Interviewer: What surface does this minibinder cover on its target, the RTX toxin-activating lysine-acyltransferase?

The target sequence is: MNSSNQNLIQIIAPNIYQDTAWNESEVLGYTMWLWNRNPNYRNAAISSALEALLPIIKSKNFILLIKNNRPLGYLNWAYLNKEEEWQYLNKMKSYLNFVQCNEKDETKRLWLLSFFCPFGLNEVLLMKSICKKVLKNNLCFFGYHKSKAKPVIKTVQC

The 65-residue starting binder is: DEEFNDEELTEERIIQILLYMLYEFDGLEEDYLKLKKEGKTDREILRILRKKYFKSPEEFKKFLN

A model of the two together, with the target as the first chain:
């Protein structure tokens, strides 16, 4: 038993763990801290960061993972119908339009939009396992690009 | 295979490539964790898993595009 060190895991996911207190300013601080760890994001204007992060936080459809009092990563999702999925994959509307698709219904599927983890693959794998736990019993869709090629669509049964 | 040179890849790029492989190959997570427990670096792990999951450097380069 590892008695000298404990792995303290905190999960903030307001629309899933609704009985847990949370704070928007704290989440913003953690997500800004995470952006600062990535060279491609650390030099973003404050206004640009807030325009990207505040809608995610206001949607409440996110997971923020904190390990040993340090933010490890976040992800968010939205509920998209077929037309919105096409628009999202082809970048036909701004990201904000999709983050605001908050309402779950029978015509919409759960799409993972952002997955931000600026550390190593071990931390990515922990984020993946947490996502499966938090979104248990959901079929989740996501896309990714390897280069300029068309996006690859994948599913994860959580 | 000596034709693929990973010396000029940044650590960030190596992690990104391993993530793409994680999305595409069942069993890669288990392989990665085993090699990590053996003390191997992400660069060493990429070398090993590229050879395990791809038949040639050409197949691997296509995967990256």
């Amino acid at each position: 038993m590892n008695s000298s060190n404990q792995n303290l895991i905190q999960i903030i996911a307001p629309n899933i763990y609704q009985d847990t207190a949370w704070n928007e300013s704290e989440v913003l601080g953690y997500t800004m801290w995470l952006w600062n760890r990535n060279p491609n994001y650390r030099n973003a204007a404050i206004s640009s960061a807030l325009e990207a992060l505040l809608p995610i936080i206001k949607s409440k459809n996110f997971i923020l993972l904190i390990k040993n009092n340090r933010p490890l990563g976040y992800l968010n999702w939205a509920y998209l119908n077929k037309e919105e999925e096409w628009q999202y994959l082809n970048k036909m509307k701004s990201y904000l339009n999709f983050v605001q698709c908050n309402e779950k219904d029978e015509t919409k599927r759960l799409w993972l939009l952002s997955f931000f983890c600026p550390f190593g693959l071990n931390e990515v794998l922990l984020m993946k396992s947490i996502c499966k736990k938090v979104l248990k019993n959901n079929l989740c869709f996501f896309g990714y690009h390897k280069s300029k090629a068309k996006p690859v669509i994948k599913t994860v049964q959580c | 295979d000596e034709e693929f040179n990973d010396e000029e890849l940044t650590e960030e790029r190596i992690i990104q490539i391993l993530l793409y492989m994680l999305y595409e190959f069942d069993g890669l997570e288990e392989d990665y964790l085993k090699l990590k427990k053996e003390g191997k670096t992400d660069r060493e792990i990429l070398r090993i898993l590229r050879k395990k999951y791809f038949k040639s450097p050409e197949e691997f380069k296509k995967f990256l595009n």

Designer: It covers a target helix bearing L121, L125 and K128, strands carrying F142, Y144 and K154, and a loop around K146. Every structure and outcome here is a computed prediction, not a measurement.

Interviewer: The opening round swaps binder E24 for arginine. How should E24R rank against the start?

Designer: Below it in predicted binding. E24, on helix 1, hydrogen-bonds to target Y144 and forms a salt bridge with K154. The variant has no reliable placement, but a positive charge beside that lysine is plausibly unwelcome.

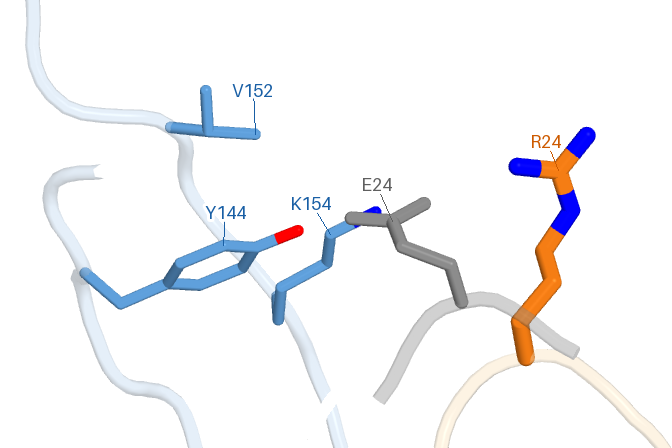
E24R, with the old side chain gray, the new one orange, and target Y144, V152 and K154 blue. Dashes in these pictures mark polar contacts in a single prediction; some don't hold up in repeat predictions, and the text doesn't count them.

Interviewer: Is Y32W with L64M positive, negative or null for affinity?

Designer: Negative, by prediction. Y32, on helix 2, rests against target L121 and L125, while L64, on helix 4, only grazes K146 and S147. No dependable complex emerges, and neither swap can be blamed alone.

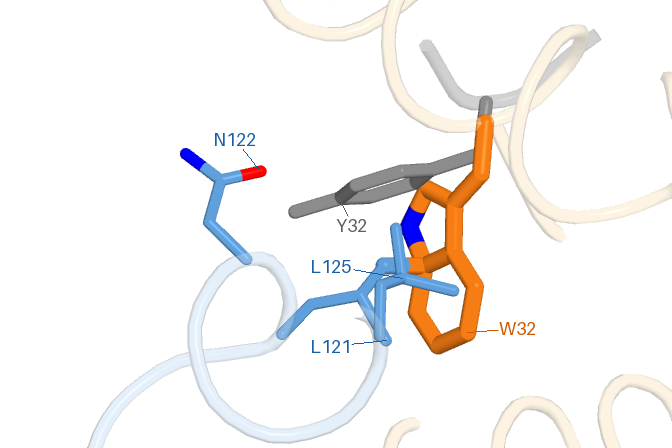
Y32W beside target L121, N122 and L125.

Interviewer: How would binding shift with E29Q and L33F?

Designer: It is expected to weaken. Both original helix 2 residues touch target L125, and E29 pairs with K128. Lost charge or added bulk could be responsible, but the new arrangement is too uncertain to tell.

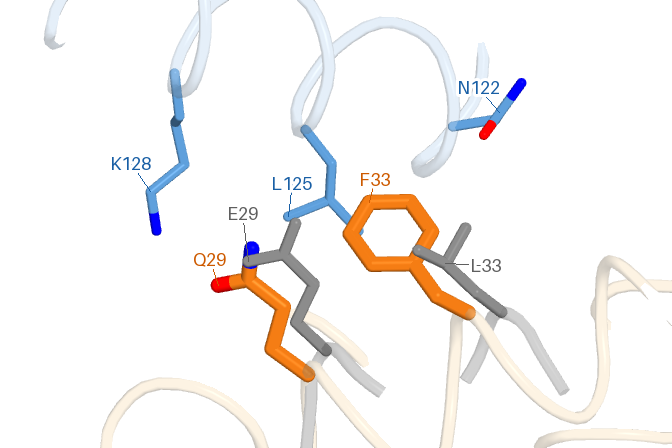
E29Q and L33F with target N122, L125 and K128.

Interviewer: Does F63M improve recognition of the target?

Designer: No, predicted recognition worsens. F63, on helix 4, hydrogen-bonds to target K146 through its backbone, which methionine could also do. The variant isn't convincingly docked, so the contacts leave this unexplained.

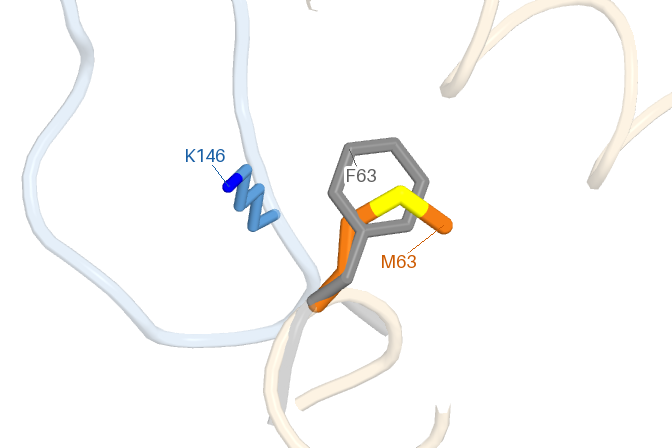
F63M near target K146.

Interviewer: Where does L19H with L64K rank?

Designer: About level in modelled binding, so the start remains the best design so far. On helix 1, H19 keeps leucine's contact with target L121 and adds V124, while K64 finds no lasting partner. Binder F63 gains packing against target K146, but E24 loses its bridge to K154.

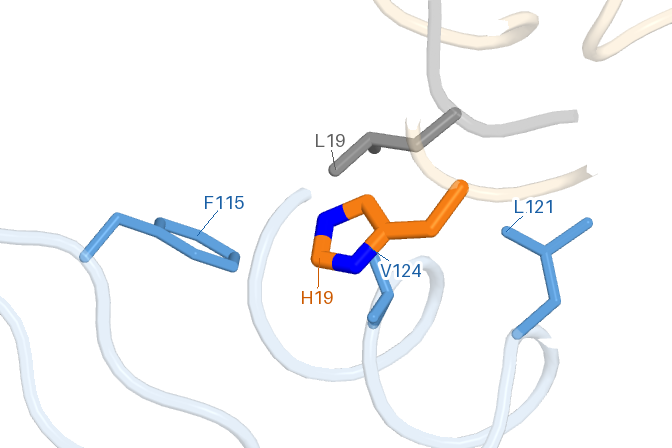
L19H among target F115, L121 and V124.

Interviewer: How do you rate K36H for affinity?

Designer: Positive in the prediction, and it carries forward. The helix 2 lysine only brushes target N122, whereas histidine packs against it. Binder Y32 now also touches N122 and bonds to its backbone, and binder D42 bonds to the backbone of target L121. This closer seating apparently outweighs losing the E24 bridge to K154.

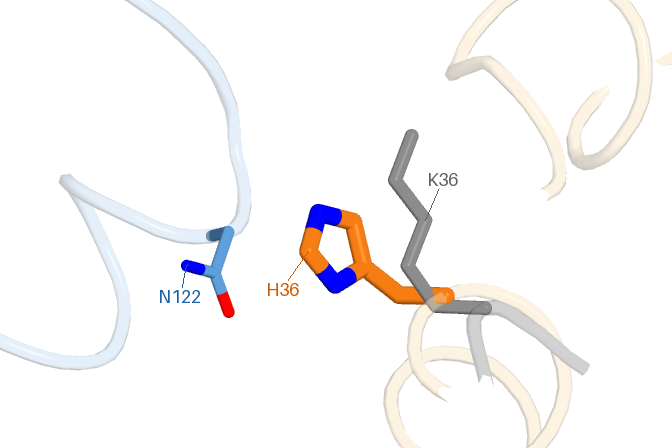
K36H beside target N122.

Interviewer: What happens to binding if that design takes on Y32F?

Designer: It is predicted to weaken sharply. Y32 lies against target L121, N122 and L125 and hydrogen-bonds to the N122 backbone. Phenylalanine lacks only the hydroxyl, so that bond probably matters, though the variant yields no trustworthy structure to check.

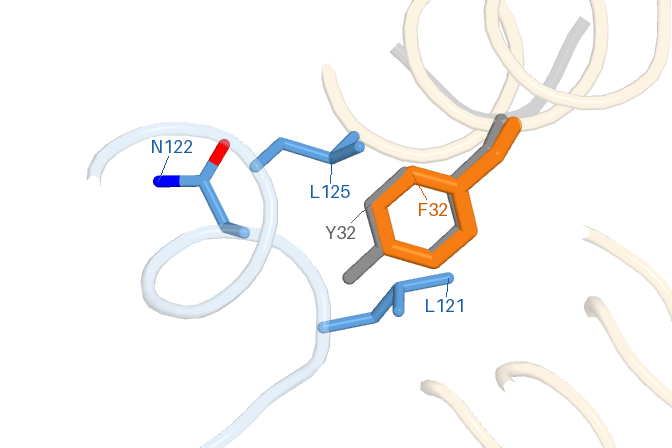
Y32F with target L121, N122 and L125.

Interviewer: Do Y20W and Y23I together improve recognition?

Designer: Yes, predicted recognition improves greatly, and both helix 1 swaps are kept. W20 lies against target Y144 and K146, as tyrosine does. Y23 touches target F142 and Y144, with a backbone hydrogen bond to K154, whereas I23 packs against Y144 and K154. This round alone can't divide the credit.

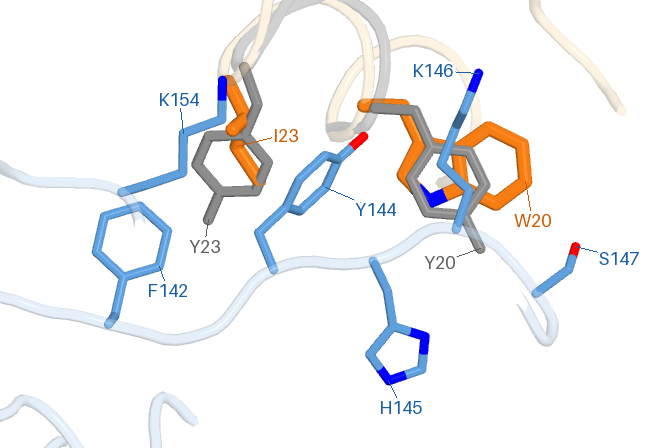
Y20W and Y23I with target F142, Y144, K146 and K154.

Interviewer: How does W20F with I23A rank against the best design so far?

Designer: Far below it in computed binding. Both swaps shrink side chains that cover target Y144 and the lysines K146 and K154. Lost packing is a reasonable guess, but the binder's position is unresolved and the swaps can't be separated.

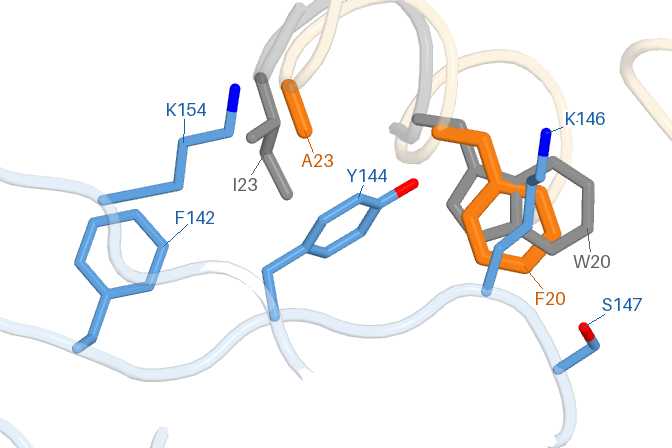
W20F and I23A with target F142, Y144, K146 and K154.

Interviewer: Is I15V positive, negative or null?

Designer: Positive for predicted affinity, so V15 is carried forward. Either helix 1 residue sits against G120 in a target loop. Valine is a carbon smaller and may fit more easily against the backbone there, though the unchanged contact doesn't explain the gain.

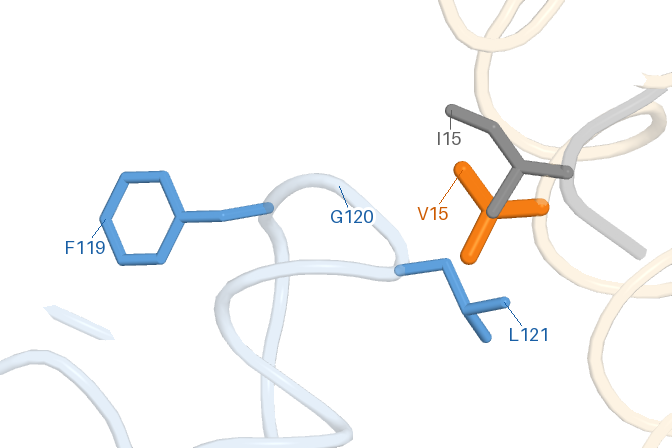
I15V beside target F119, G120 and L121.

Interviewer: How would binding shift with W20Y?

Designer: It is expected to stay about the same, and W20 stays. Either ring covers target Y144 and K146. Since restoring tyrosine makes little difference, Y23I probably supplies most of the earlier pair's gain.

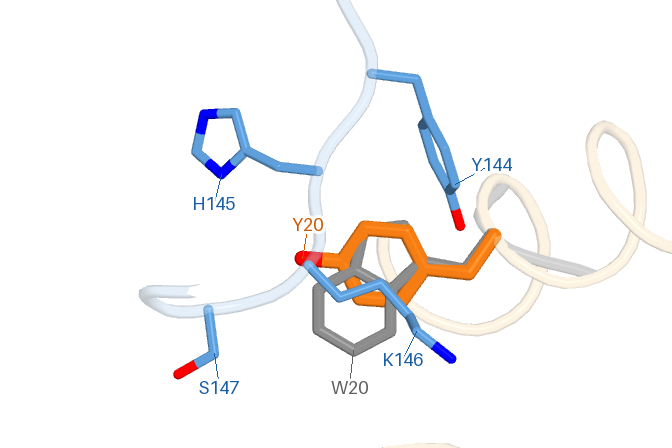
W20Y with target Y144, H145, K146 and S147.

Interviewer: Does V15R confer better recognition?

Designer: No, modelled recognition worsens. Arginine trades valine's contact with target G120 for packing against F119 and hydrogen bonds to the C117 and F119 backbones. Meanwhile binder Y32 and D42 lose their bonds to the target backbone. The long side chain may gain its own contacts by unseating others.

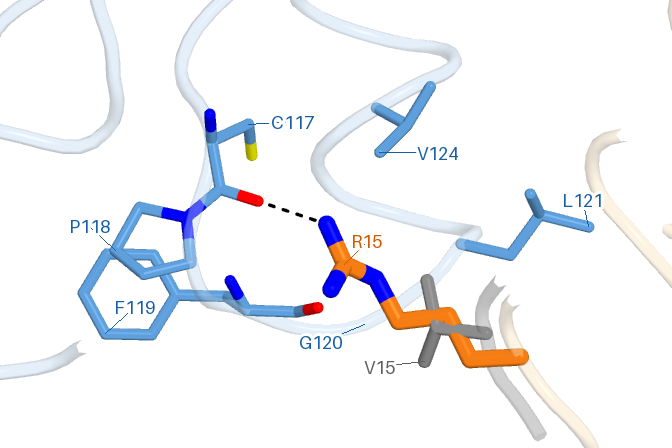
V15R among target C117, F119, G120 and L121.

Interviewer: Where should H36E rank?

Designer: Below the best design so far in predicted binding. Glutamate still touches target N122 and even hydrogen-bonds to it, but binder D42 loses its bond to the L121 backbone. Histidine seems to support the surrounding fit better.

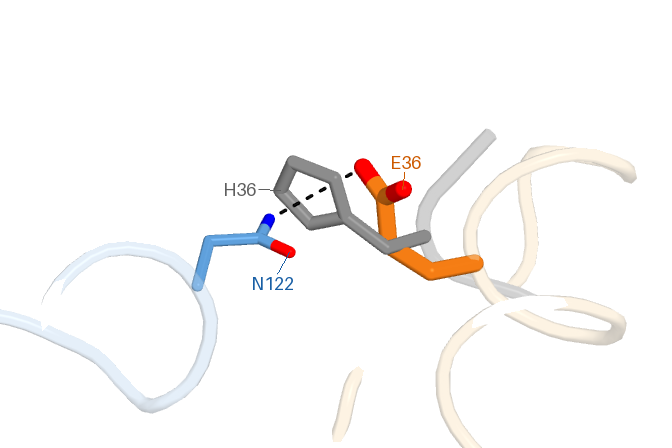
H36E beside target N122.

Interviewer: How do you rate D42I for affinity?

Designer: Negative, as computed. D42, on helix 3, hydrogen-bonds to the backbone of target L121, which an isoleucine side chain cannot do, and I42 makes no consistent contact. Binder Y32 loses its bond to the N122 backbone, and V15 leaves G120. Binder L19 reaches target V124, and Y32 and H36 form new bonds to N122, apparently without compensating.

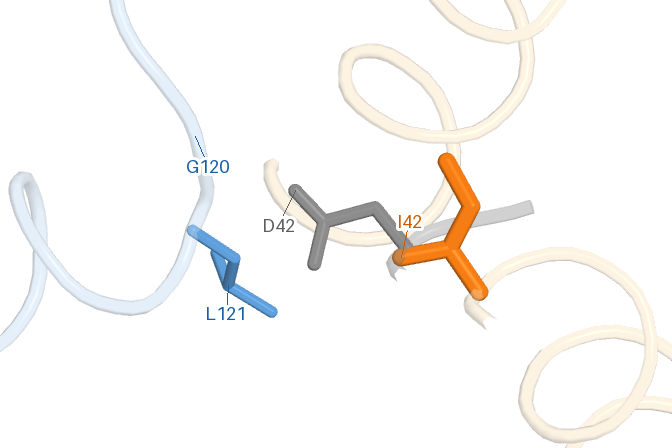
D42I near target G120 and L121.

Interviewer: How would binding respond to I23F?

Designer: It is predicted to weaken greatly. Phenylalanine touches target F142 and Y144, like the original tyrosine, giving up isoleucine's packing against K154. Binder E24 regains its K154 bridge but loses its K146 bridge and Y144 packing, and V15 loses G120. A ring here may force a poorer seating of helix 1.

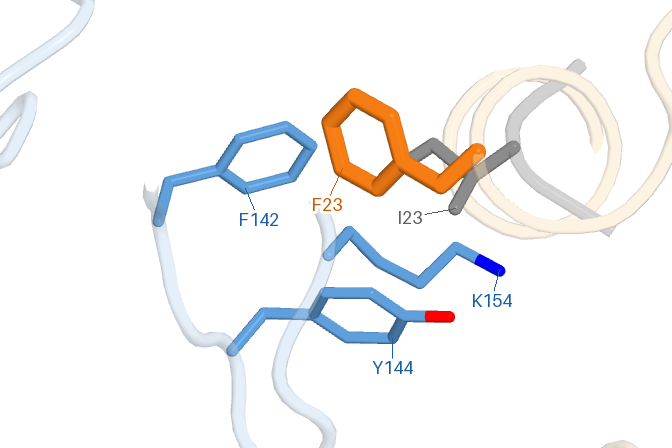
I23F with target F142, Y144 and K154.

Interviewer: Do L18K and L19I improve recognition?

Designer: No, predicted recognition is far worse. Both helix 1 leucines press against target L121, and the variant has no credible bound arrangement. A charge in that greasy patch could be costly, though isoleucine's different branching may also contribute.

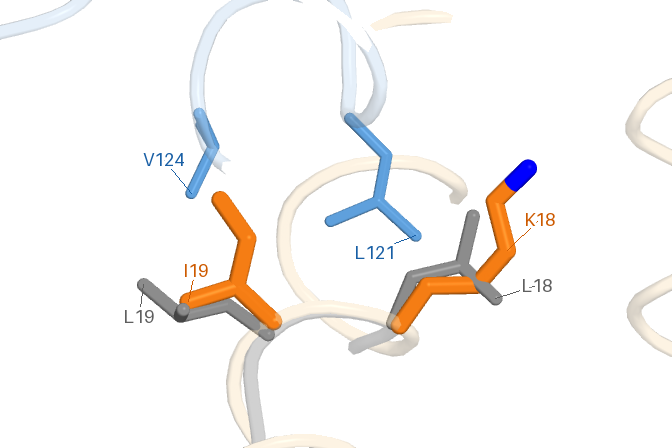
L18K and L19I beside target L121 and V124.

Interviewer: Which design is best overall?

Designer: The one carrying I15V, Y20W, Y23I and K36H. Its predicted binding is far better than the start's, and its interface is modelled with confidence.

Its sequence is: DEEFNDEELTEERIVQILLWMLIEFDGLEEDYLKLHKEGKTDREILRILRKKYFKSPEEFKKFLN

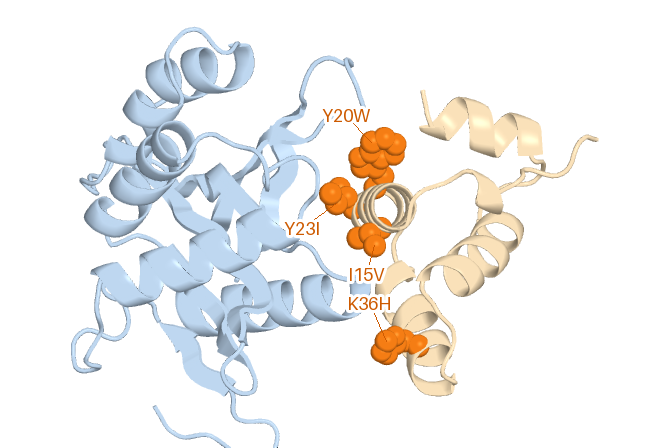
The final complex, with the target pale blue, the binder pale orange and side chains that differ from the start as orange spheres.

Interviewer: What does this target want from a binder?

Designer: The predictions favor hydrophobic cover for target L121 and L125, supplied by binder L18, L19, L22 and L33, with compact V15 against G120. Beside that patch, they favor binder H36 against N122, and Y32 and D42 hydrogen-bonding to the target backbone. Over target Y144, they favor tryptophan or tyrosine at binder position 20 and branched, aliphatic isoleucine at 23. Acidic E24 and E29 pair with target K146 and K128, and binder F63 is worth keeping.

They argue against arginine at binder position 15 or 24, a ring at 23, losing the hydroxyl at 32, glutamate at 36 and isoleucine at 42. Shrinking 20 and 23 or putting a charge at 18 also looks risky, though that evidence comes from paired swaps.